The target is a GIY-YIG domain-containing protein from candidate division MSBL1, and the sequence shown may be one domain of it. GIY-YIG domains are best known from nucleases. All structures and binding outcomes described here are calculated by models; none has been measured in a laboratory.

Target sequence: MYYVYMLRLSDNSIYTGFTSDLEGRIKAHKSGRGSKYVKGRLPLKLVYVEKHKSRSEVMHRENQIKKWSKEKKEKLIQNQKPLKP

The binder is an antibody Fv with a heavy chain (HC) and a light chain (LC). Residues are numbered sequentially along each chain, not by an antibody scheme.

Starting parent sequence: VH: QVQLQQSGPELVRPGASVKISCKASGYTDHYYFMNWVKQRPGQGLEWIGWIFFGFPFEKYNEKFKGKATLTVDKSSSTAFMQLSSLTSEDSAVYFCATSNFNHMLYWGQGTTVTVSS VL: DIVMTQAAFSNPVTLGTSASISCRSSKSLQLSGGNNSLYWYLQRPGQSPQLLIYRASNRASGVPDRFSGSGSGTDFALRISRVEAEDVGVYYCGQDSPQTATFGTGTKLELK

A model of the two together, with the target as the first chain:
């Protein structure tokens, strides 16, 4: 299982990433071992998660999202539906 | 439908600890936060902290560090808050509220904690 | 450390008229891309809070269209058109950030 995720950073910016290990990646970011950009903007909060079954799918999706405007990313986050049973 | 059911009222002595629970039903995975909120009689809402159900990931209001401890049991979809070293200032209604990353959407019914000598 | 300020009481209103409740934050709540991390909650007497408005202007599911939110940055308002008896209660604004979540002090809506 692969994930696209977004973090809200301390300057209110959005960081987009992908991983096969969401818990491990978030822990690394939180401790300052994930990326220099995130480290300089702690604390963080997880604000979006998307699941994909293959690496090629998640990398394609991340590349799409990385080209989006800030407004489009915020709309994606805002329009997340409540989880259903 | 998402529903949050909190444990019943607690009457406790000063200096003791209490652990209250909040069971979430209606979620299909664990990718959500449980928030805890304090409300003293006739007072406003005060955020205590949040805890993520998915994996160890939590944040406390600095005011409540050392007072409140948040935990979850994923298998029962239940969140817990332990309050330690109770004083009369801890007498309040405590709410749990789940958030879908950004806002507190579903709220429990509240648990009244009364600290009396 | 964001402080959210509200007046303790709205001006009393007559049923069927409009009310407006203000919220001010000590720091801008504007997110990247122009959204605002501002939420409105209603707590009716003896009840739990319920979400009314998210991201400053979006109504939560099941909330009547007579509730509307506006504002950006540090100044926000909740407007209630055609006030009904069931709208009586305390209205809280709230914000969420990676540092903390904060509620406003609450504004009690009273009827004349």
């Amino acid at each position: 299982m692969y994930y696209v995720y977004m973090l809200r950073l301390s300057d209110n910016s959005i960081y987009t990433g992908f991983t096969s290990d969401l818990e491990g990646r978030i822990k690394a970011h939180k401790s300052g071992r994930g990326s220099k950009y995130v480290k300089g903007r702690l604390p963080l909060k997880l604000v979006y998660v998307e699941k994909h079954k293959s690496r090629s799918e998640v990398m394609h999706r991340e590349n799409q999202i990385k080209k989006w405007s800030k407004e489009k990313k915020e709309k994606l986050i805002q329009n997340q539906k409540p989880l259903k049973p | 439908q998402v529903q949050l059911q909190q444990s019943g009222p607690e009457l406790v002595r000063p200096g003791a600890s209490v652990k209250i629970s909040c069971k979430a039903s209606g979620y299909t995975d664990h990718y959500y936060f449980m928030n805890w909120v304090k409300q003293r009689p006739g007072q406003g809402l005060e955020w205590i902290g949040w805890i993520f159900f998915g994996f160890p990931f939590e944040k406390y209001n600095e005011k409540f560090k050392g007072k409140a401890t948040l935990t979850v049991d994923k298998s029962s979809s239940t969140a817990f808050m332990q309050l330690s070293s109770l004083t009369s200032e801890d007498s309040a209604v405590y709410f749990c509220a789940t958030s879908n990353f950004n806002h507190m959407l579903y709220w429990g019914q509240g648990t009244t904690v009364t600290v009396s000598s | 450390d964001i402080v959210m300020t509200q007046a303790a009481f709205s001006n009393p209103v007559t049923l069927g008229t409009s009310a407006s409740i203000s919220c001010r934050s000590s720091k801008s709540l504007q997110l990247s891309g122009g959204n605002n991390s501002l939420y409105w909650y209603l707590q009716r007497p003896g009840q739990s809070p319920q979400l009314l408005i998210y991201r400053a202007s979006n109504r939560a599911s099941g909330v009547p269209d007579r509730f509307s939110g506006s504002g950006s940055g540090t100044d926000f308002a909740l407007r209630i058109s055609r006030v009904e008896a069931e709208d009586v209660g305390v209205y809280y604004c709230g914000q969420d950030s990676p540092q903390t979540a904060t509620f406003g002090t609450g504004t009690k809506l009273e009827l004349k």

The site combines a strand surface, two helical stretches and nearby loops. Target residues Leu44, Leu46, Val47 and Val49 offer greasy surface, with Lys30, Lys45 and Lys51 adding positive charge around it. Glu74 and Gln78 lie on a helix, while Pro43 and Pro82 sit in loops. In the starting model, HC covers much of the greasy surface and LC reaches toward Arg8, Asn12 and the Glu74 helix.

Variant 1: HC H103Y

What happens when HC His103, a CDR-H3 residue with no steady target contact, becomes tyrosine?

Prediction: The substitution is computed to be strongly unfavorable, so the parent sequence stays. Tyr103 now rests against target Pro82, but LC loses contacts with Arg8 and Asn12 on the target. One new aromatic contact probably does not repay those losses.

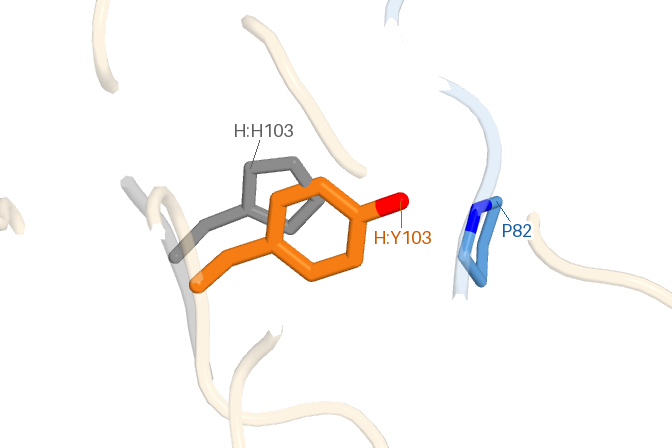
Close-up of HC H103Y near target Pro82, with the old side chain gray, the new one orange and the target blue. These views use one predicted model apiece and draw its polar contacts as dashes; only those that persist from model to model count as bonds in the text.

Variant 2: HC Y31R

HC Tyr31, in CDR-H1, lies against target Tyr3, Leu22, Val49 and Lys51. Can arginine take its place?

Prediction: This variant scores far below the parent sequence, which is kept. Arg31 still touches Val49 and Lys51 but loses Tyr3 and Leu22. Its positive charge also sits close to that of Lys51, and repulsion is a likely part of the problem.

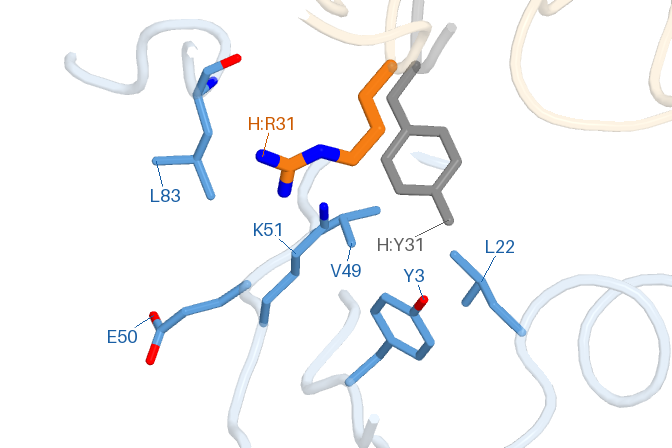
Close-up of HC Y31R with target residues Tyr3, Leu22, Val49 and Lys51.

Variant 3: HC F57V with LC Q30N

HC Phe57, in CDR-H2, covers target Ile26, Lys30 and Leu44. LC Gln30, in CDR-L1, makes a backbone hydrogen bond to target Asn12. What if they become valine and asparagine together?

Prediction: Predicted binding is weaker, and the parent sequence is unchanged. Val57 only grazes Lys27 and Lys30, while Asn30 merely brushes Asn12. The smaller valine probably leaves greasy surface uncovered, though the pair cannot show how much each substitution contributes.

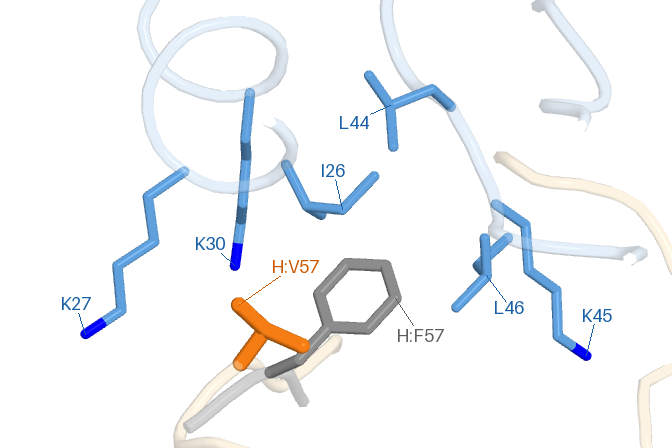
Close-up of HC F57V with target residues Ile26, Lys30, Leu44 and Leu46.

Variant 4: HC G26R with HC Y106I

HC Gly26, in CDR-H1, lightly meets target Leu83, Lys84 and Pro85; HC Tyr106, in CDR-H3, skims Pro82. How does the interface respond to arginine at 26 and isoleucine at 106?

Prediction: The pair is predicted to diminish binding, so neither substitution is carried forward. Arg26 settles against Pro85 and Ile106 only skims Leu83. Meanwhile, LC Asn58 loses its hydrogen bond to target Gln78, and LC Pro98 leaves Pro43 and Leu44. These losses fit the result, but do not say which substitution is responsible.

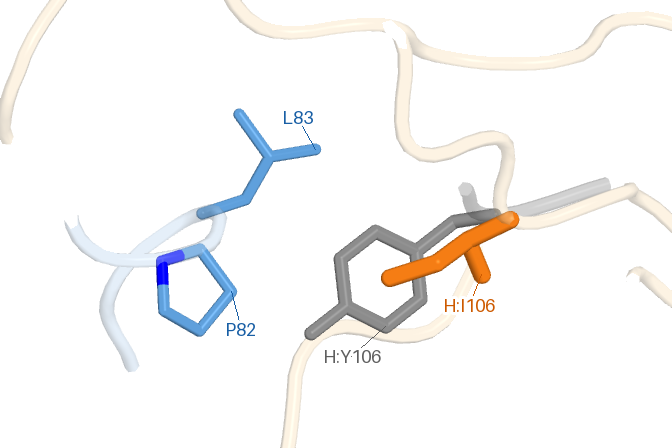
Close-up of HC Y106I with target residues Pro82 and Leu83.

Variant 5: HC Y31W with HC E58Y

HC Tyr31 still contacts target Tyr3, Leu22, Val49 and Lys51, and HC Glu58, in CDR-H2, lies lightly beside Lys30. Would tryptophan at 31 and tyrosine at 58 suit the site?

Prediction: This variant scores below the parent sequence, which remains in place. Trp31 keeps Tyr3, Leu22 and Lys51 but gives up Val49, and Tyr58 has no steady partner. Losing a negative charge near Lys30 may hurt, although the two effects are not separated.

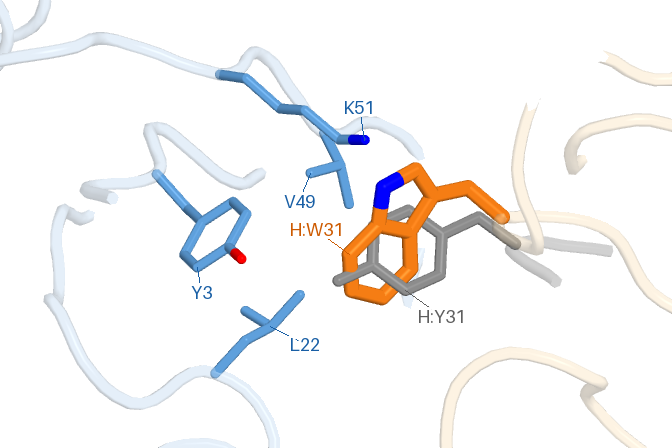
Close-up of HC Y31W with target residues Tyr3, Leu22, Val49 and Lys51.

Variant 6: LC P98M

LC Pro98, in CDR-L3, nestles against target Arg8, Pro43, Leu44 and Lys45. Can methionine, also nonpolar, replace it?

Prediction: Predicted binding is much weaker, and the proline is retained. Met98 has only slight contact with Ser10 and Asn12, having left all four earlier neighbors. Methionine is more flexible than proline, which may make it a poorer fit here.

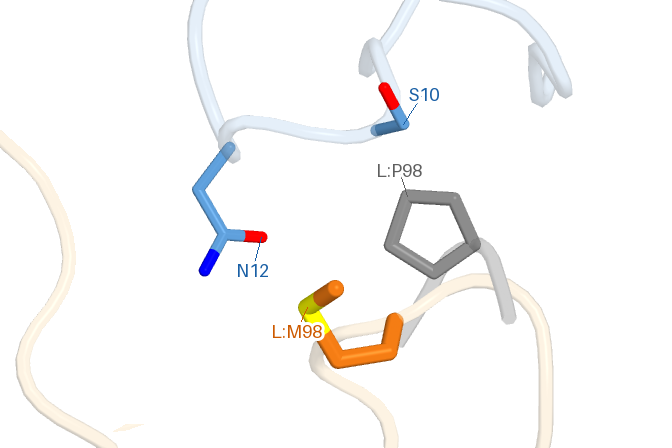
Close-up of LC P98M with target residues Ser10 and Asn12, the old binder laid onto the new pose.

Variant 7: HC L105I with LC L31Y

HC Leu105, in CDR-H3, contacts target Pro82, and LC Leu31, in CDR-L1, contacts Arg8 and Asn12. What follows from isoleucine at the first and tyrosine at the second?

Prediction: The combination is computed to be unfavorable, and the parent sequence stands. Both new residues keep their predecessors' contacts. The losses lie elsewhere in LC: Arg55 drops its salt bridge with target Glu74, and Asn58 its hydrogen bond to Gln78. Tyrosine's extra bulk may disturb this region, but the pairing leaves that unproven.

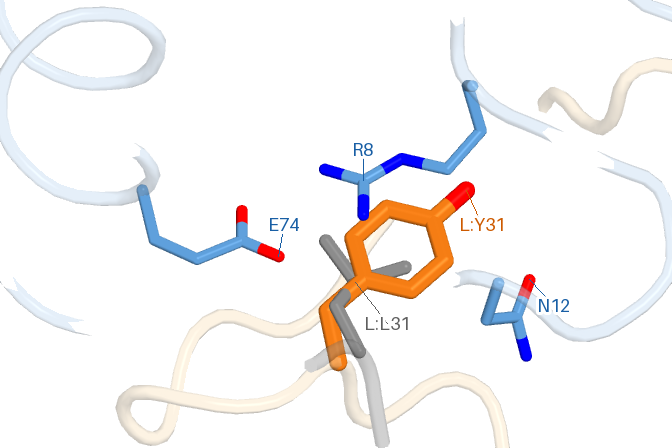
Close-up of LC L31Y with target residues Arg8, Asn12 and Glu74.

Variant 8: HC F33W with HC N102F

HC Phe33, in CDR-H1, presses on target Lys45, while HC Asn102, in CDR-H3, lightly meets Val47, Ile77 and Gln80. Do larger aromatic residues at both positions help?

Prediction: The variant scores level with the parent sequence, so it is not adopted. Trp33 reaches Leu46 as well as Lys45 and hydrogen-bonds to the backbone of Leu46, while Phe102 sits on Gln78. Why these added contacts bring no predicted gain is not evident from the model.

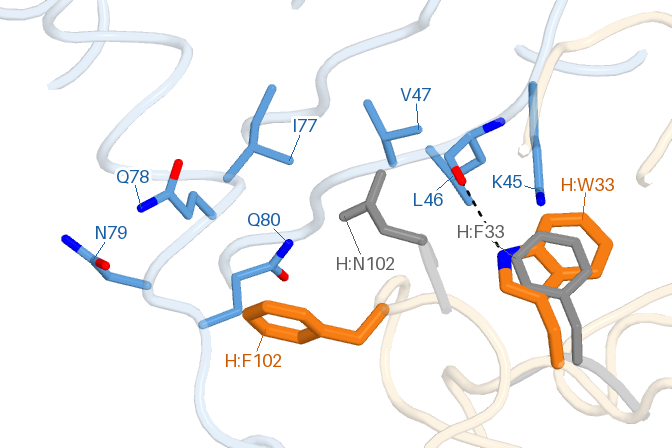
Close-up of HC F33W and N102F with target residues Lys45, Leu46, Ile77 and Gln78.

Variant 9: HC F52Y

HC Phe52, in CDR-H2, lies on target Leu46. Does tyrosine, the same ring with a hydroxyl added, work as well?

Prediction: The substitution is predicted to diminish binding by a large margin, and phenylalanine stays. Tyr52 still contacts Leu46, so the contacts alone do not explain the drop. A plausible reason is the cost of placing a polar hydroxyl in greasy surroundings.

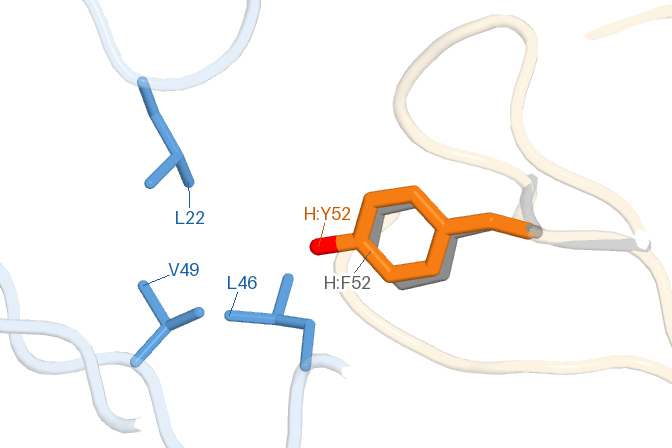
Close-up of HC F52Y with target residues Leu22, Leu46 and Val49.

Variant 10: HC N100R

HC Asn100, in CDR-H3, uses its side chain to hydrogen-bond to the backbone of target Lys81. Is arginine a workable replacement?

Prediction: Predicted binding is stronger, and N100R enters the parent sequence. Arg100 loses that hydrogen bond and only lightly meets Gln80 and Leu83. Elsewhere, HC Tyr31 gains Leu83 and LC Pro98 gains Leu9, but other contacts disappear. The contacts give no clear reason for the gain.

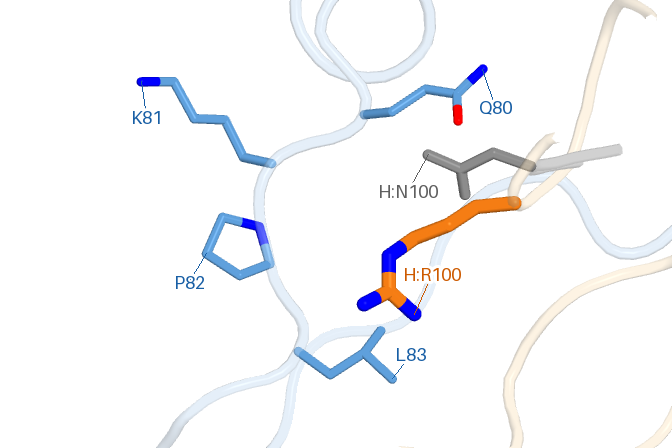
Close-up of HC N100R with target residues Gln80, Lys81, Pro82 and Leu83.

Variant 11: HC Y31L with HC F57W

In the new parent sequence, HC Tyr31 touches target Tyr3, Leu22, Val49 and Leu83, and HC Phe57 touches Lys30 and Leu44. What if they become leucine and tryptophan?

Prediction: The pair is predicted to boost binding, and both substitutions are carried forward. Leu31 keeps only Leu22, whereas Trp57 spans Ile26, Lys30, Leu44, Lys45 and Leu46. Wider aromatic cover at 57 is a likely contributor, but the variant does not isolate it from Y31L.

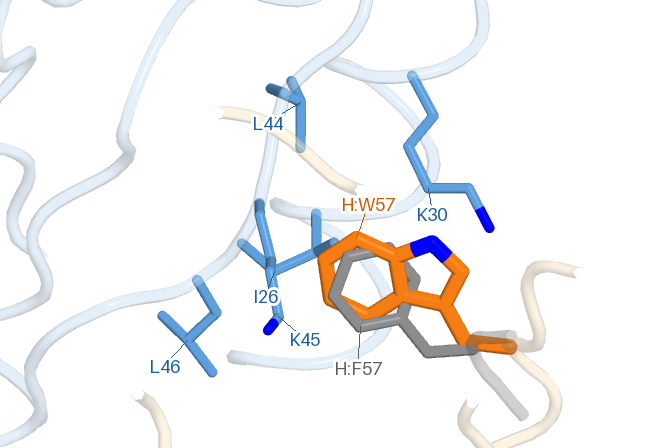
Close-up of HC F57W with target residues Ile26, Lys30, Leu44, Lys45 and Leu46.

Variant 12: LC N58S

LC Asn58, in CDR-L2, hydrogen-bonds to target Gln78. Can the shorter serine do the same job?

Prediction: Predicted binding is essentially unchanged, and the parent sequence keeps asparagine. Ser58 also hydrogen-bonds to Gln78, so a small polar side chain appears sufficient.

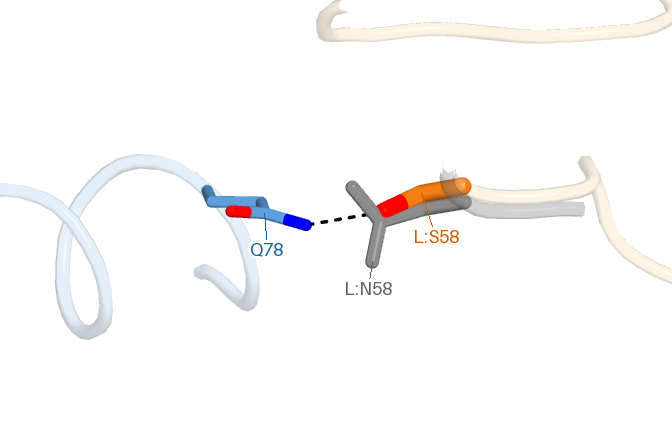
Close-up of LC N58S with target residue Gln78.

Variant 13: HC N102Q

HC Asn102 again makes only light contact with target Val47, Ile77 and Gln80. Does the longer glutamine make more of this spot?

Prediction: The variant scores about even with the parent sequence, which is retained. Gln102 hydrogen-bonds to the backbone of Ile77, but LC Asn35 loses its hydrogen bond to Gln78 and LC Pro98 its contact with Ser10. Gains and losses may roughly cancel.

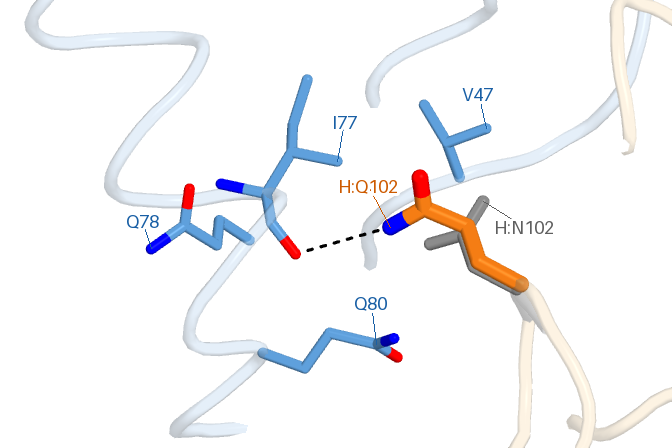
Close-up of HC N102Q with target residues Val47, Ile77, Gln78 and Gln80.

Variant 14: HC R100M

HC Arg100 now has only light contact with target Pro82. Would uncharged, greasier methionine be a better neighbor?

Prediction: The substitution is computed to be unfavorable, so arginine remains. Met100 contacts Pro82 more firmly, yet HC Phe33 loses Leu46 and HC Phe101 loses its backbone hydrogen bond to Lys45. Arginine's charge may matter here, though no contact shows how.

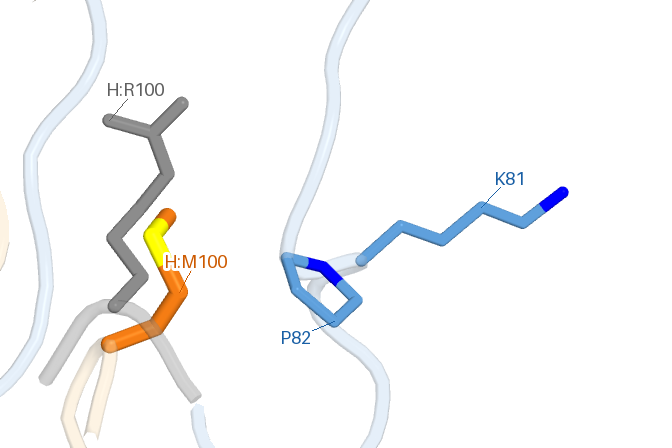
Close-up of HC R100M with target residues Lys81 and Pro82.

Variant 15: LC L31I

LC Leu31 contacts target Arg8, Asn12 and Glu74. Does isoleucine, similar in size and greasiness, serve equally well?

Prediction: Predicted binding is nearly the same, and leucine stays. Ile31 keeps Arg8 and Asn12, while neighboring LC Ser32 picks up contact with Glu74. The similar size and polarity of the two side chains probably account for the tie.

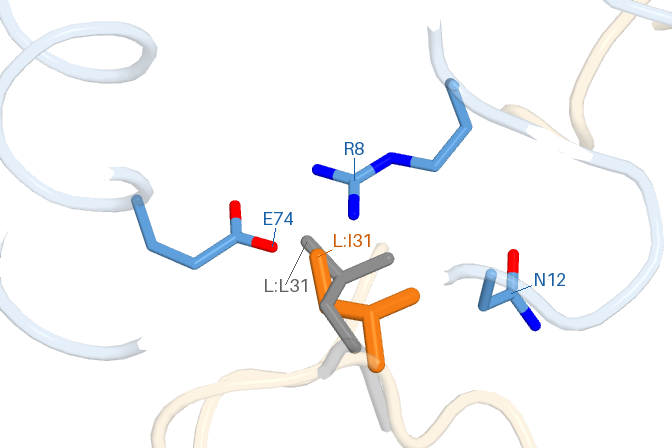
Close-up of LC L31I with target residues Arg8, Asn12 and Glu74.

What the target wants

Which sequence comes out on top? It is the starting design with HC N100R, Y31L and F57W, and its predicted binding is far stronger than at the start.

Final sequence: VH: QVQLQQSGPELVRPGASVKISCKASGYTDHLYFMNWVKQRPGQGLEWIGWIFFGFPWEKYNEKFKGKATLTVDKSSSTAFMQLSSLTSEDSAVYFCATSRFNHMLYWGQGTTVTVSS VL: DIVMTQAAFSNPVTLGTSASISCRSSKSLQLSGGNNSLYWYLQRPGQSPQLLIYRASNRASGVPDRFSGSGSGTDFALRISRVEAEDVGVYYCGQDSPQTATFGTGTKLELK

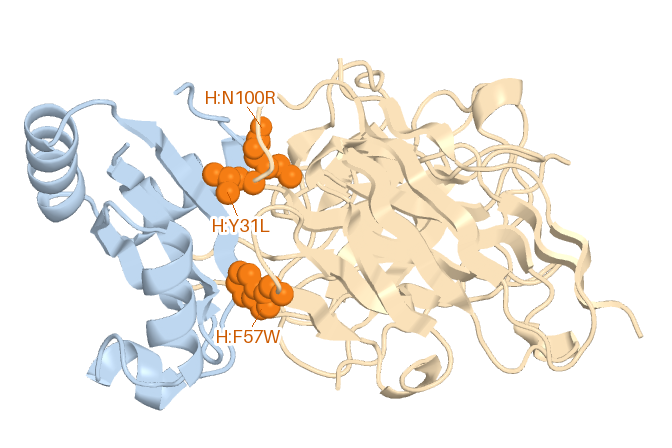
The whole final complex, with the target pale blue, the binder pale orange and the changed side chains as orange spheres.

What should a binder bring to this site? The predictions favor broad, greasy cover over the Leu44 and Leu46 surface. HC 52 wants phenylalanine, since tyrosine alone is costly. HC 57 appears to want a large aromatic residue, although both tests there came with a second substitution. HC 31 should avoid arginine near Lys51; leucine is acceptable alongside Trp57, while tryptophan's effect is unresolved.

At HC 100, arginine is favored over both asparagine and methionine, for reasons the contacts leave open. HC 103 is better left as histidine than made tyrosine, and HC 102 tolerates glutamine.

On LC, proline at 98 is strongly preferred to methionine. Position 58 needs a small polar residue facing Gln78, and position 31 accepts leucine or isoleucine. HC Asp29 with Lys51, and LC Arg55 with Glu74, form modelled salt bridges that suit the target's charges, but neither binder residue was varied, so their importance is untested.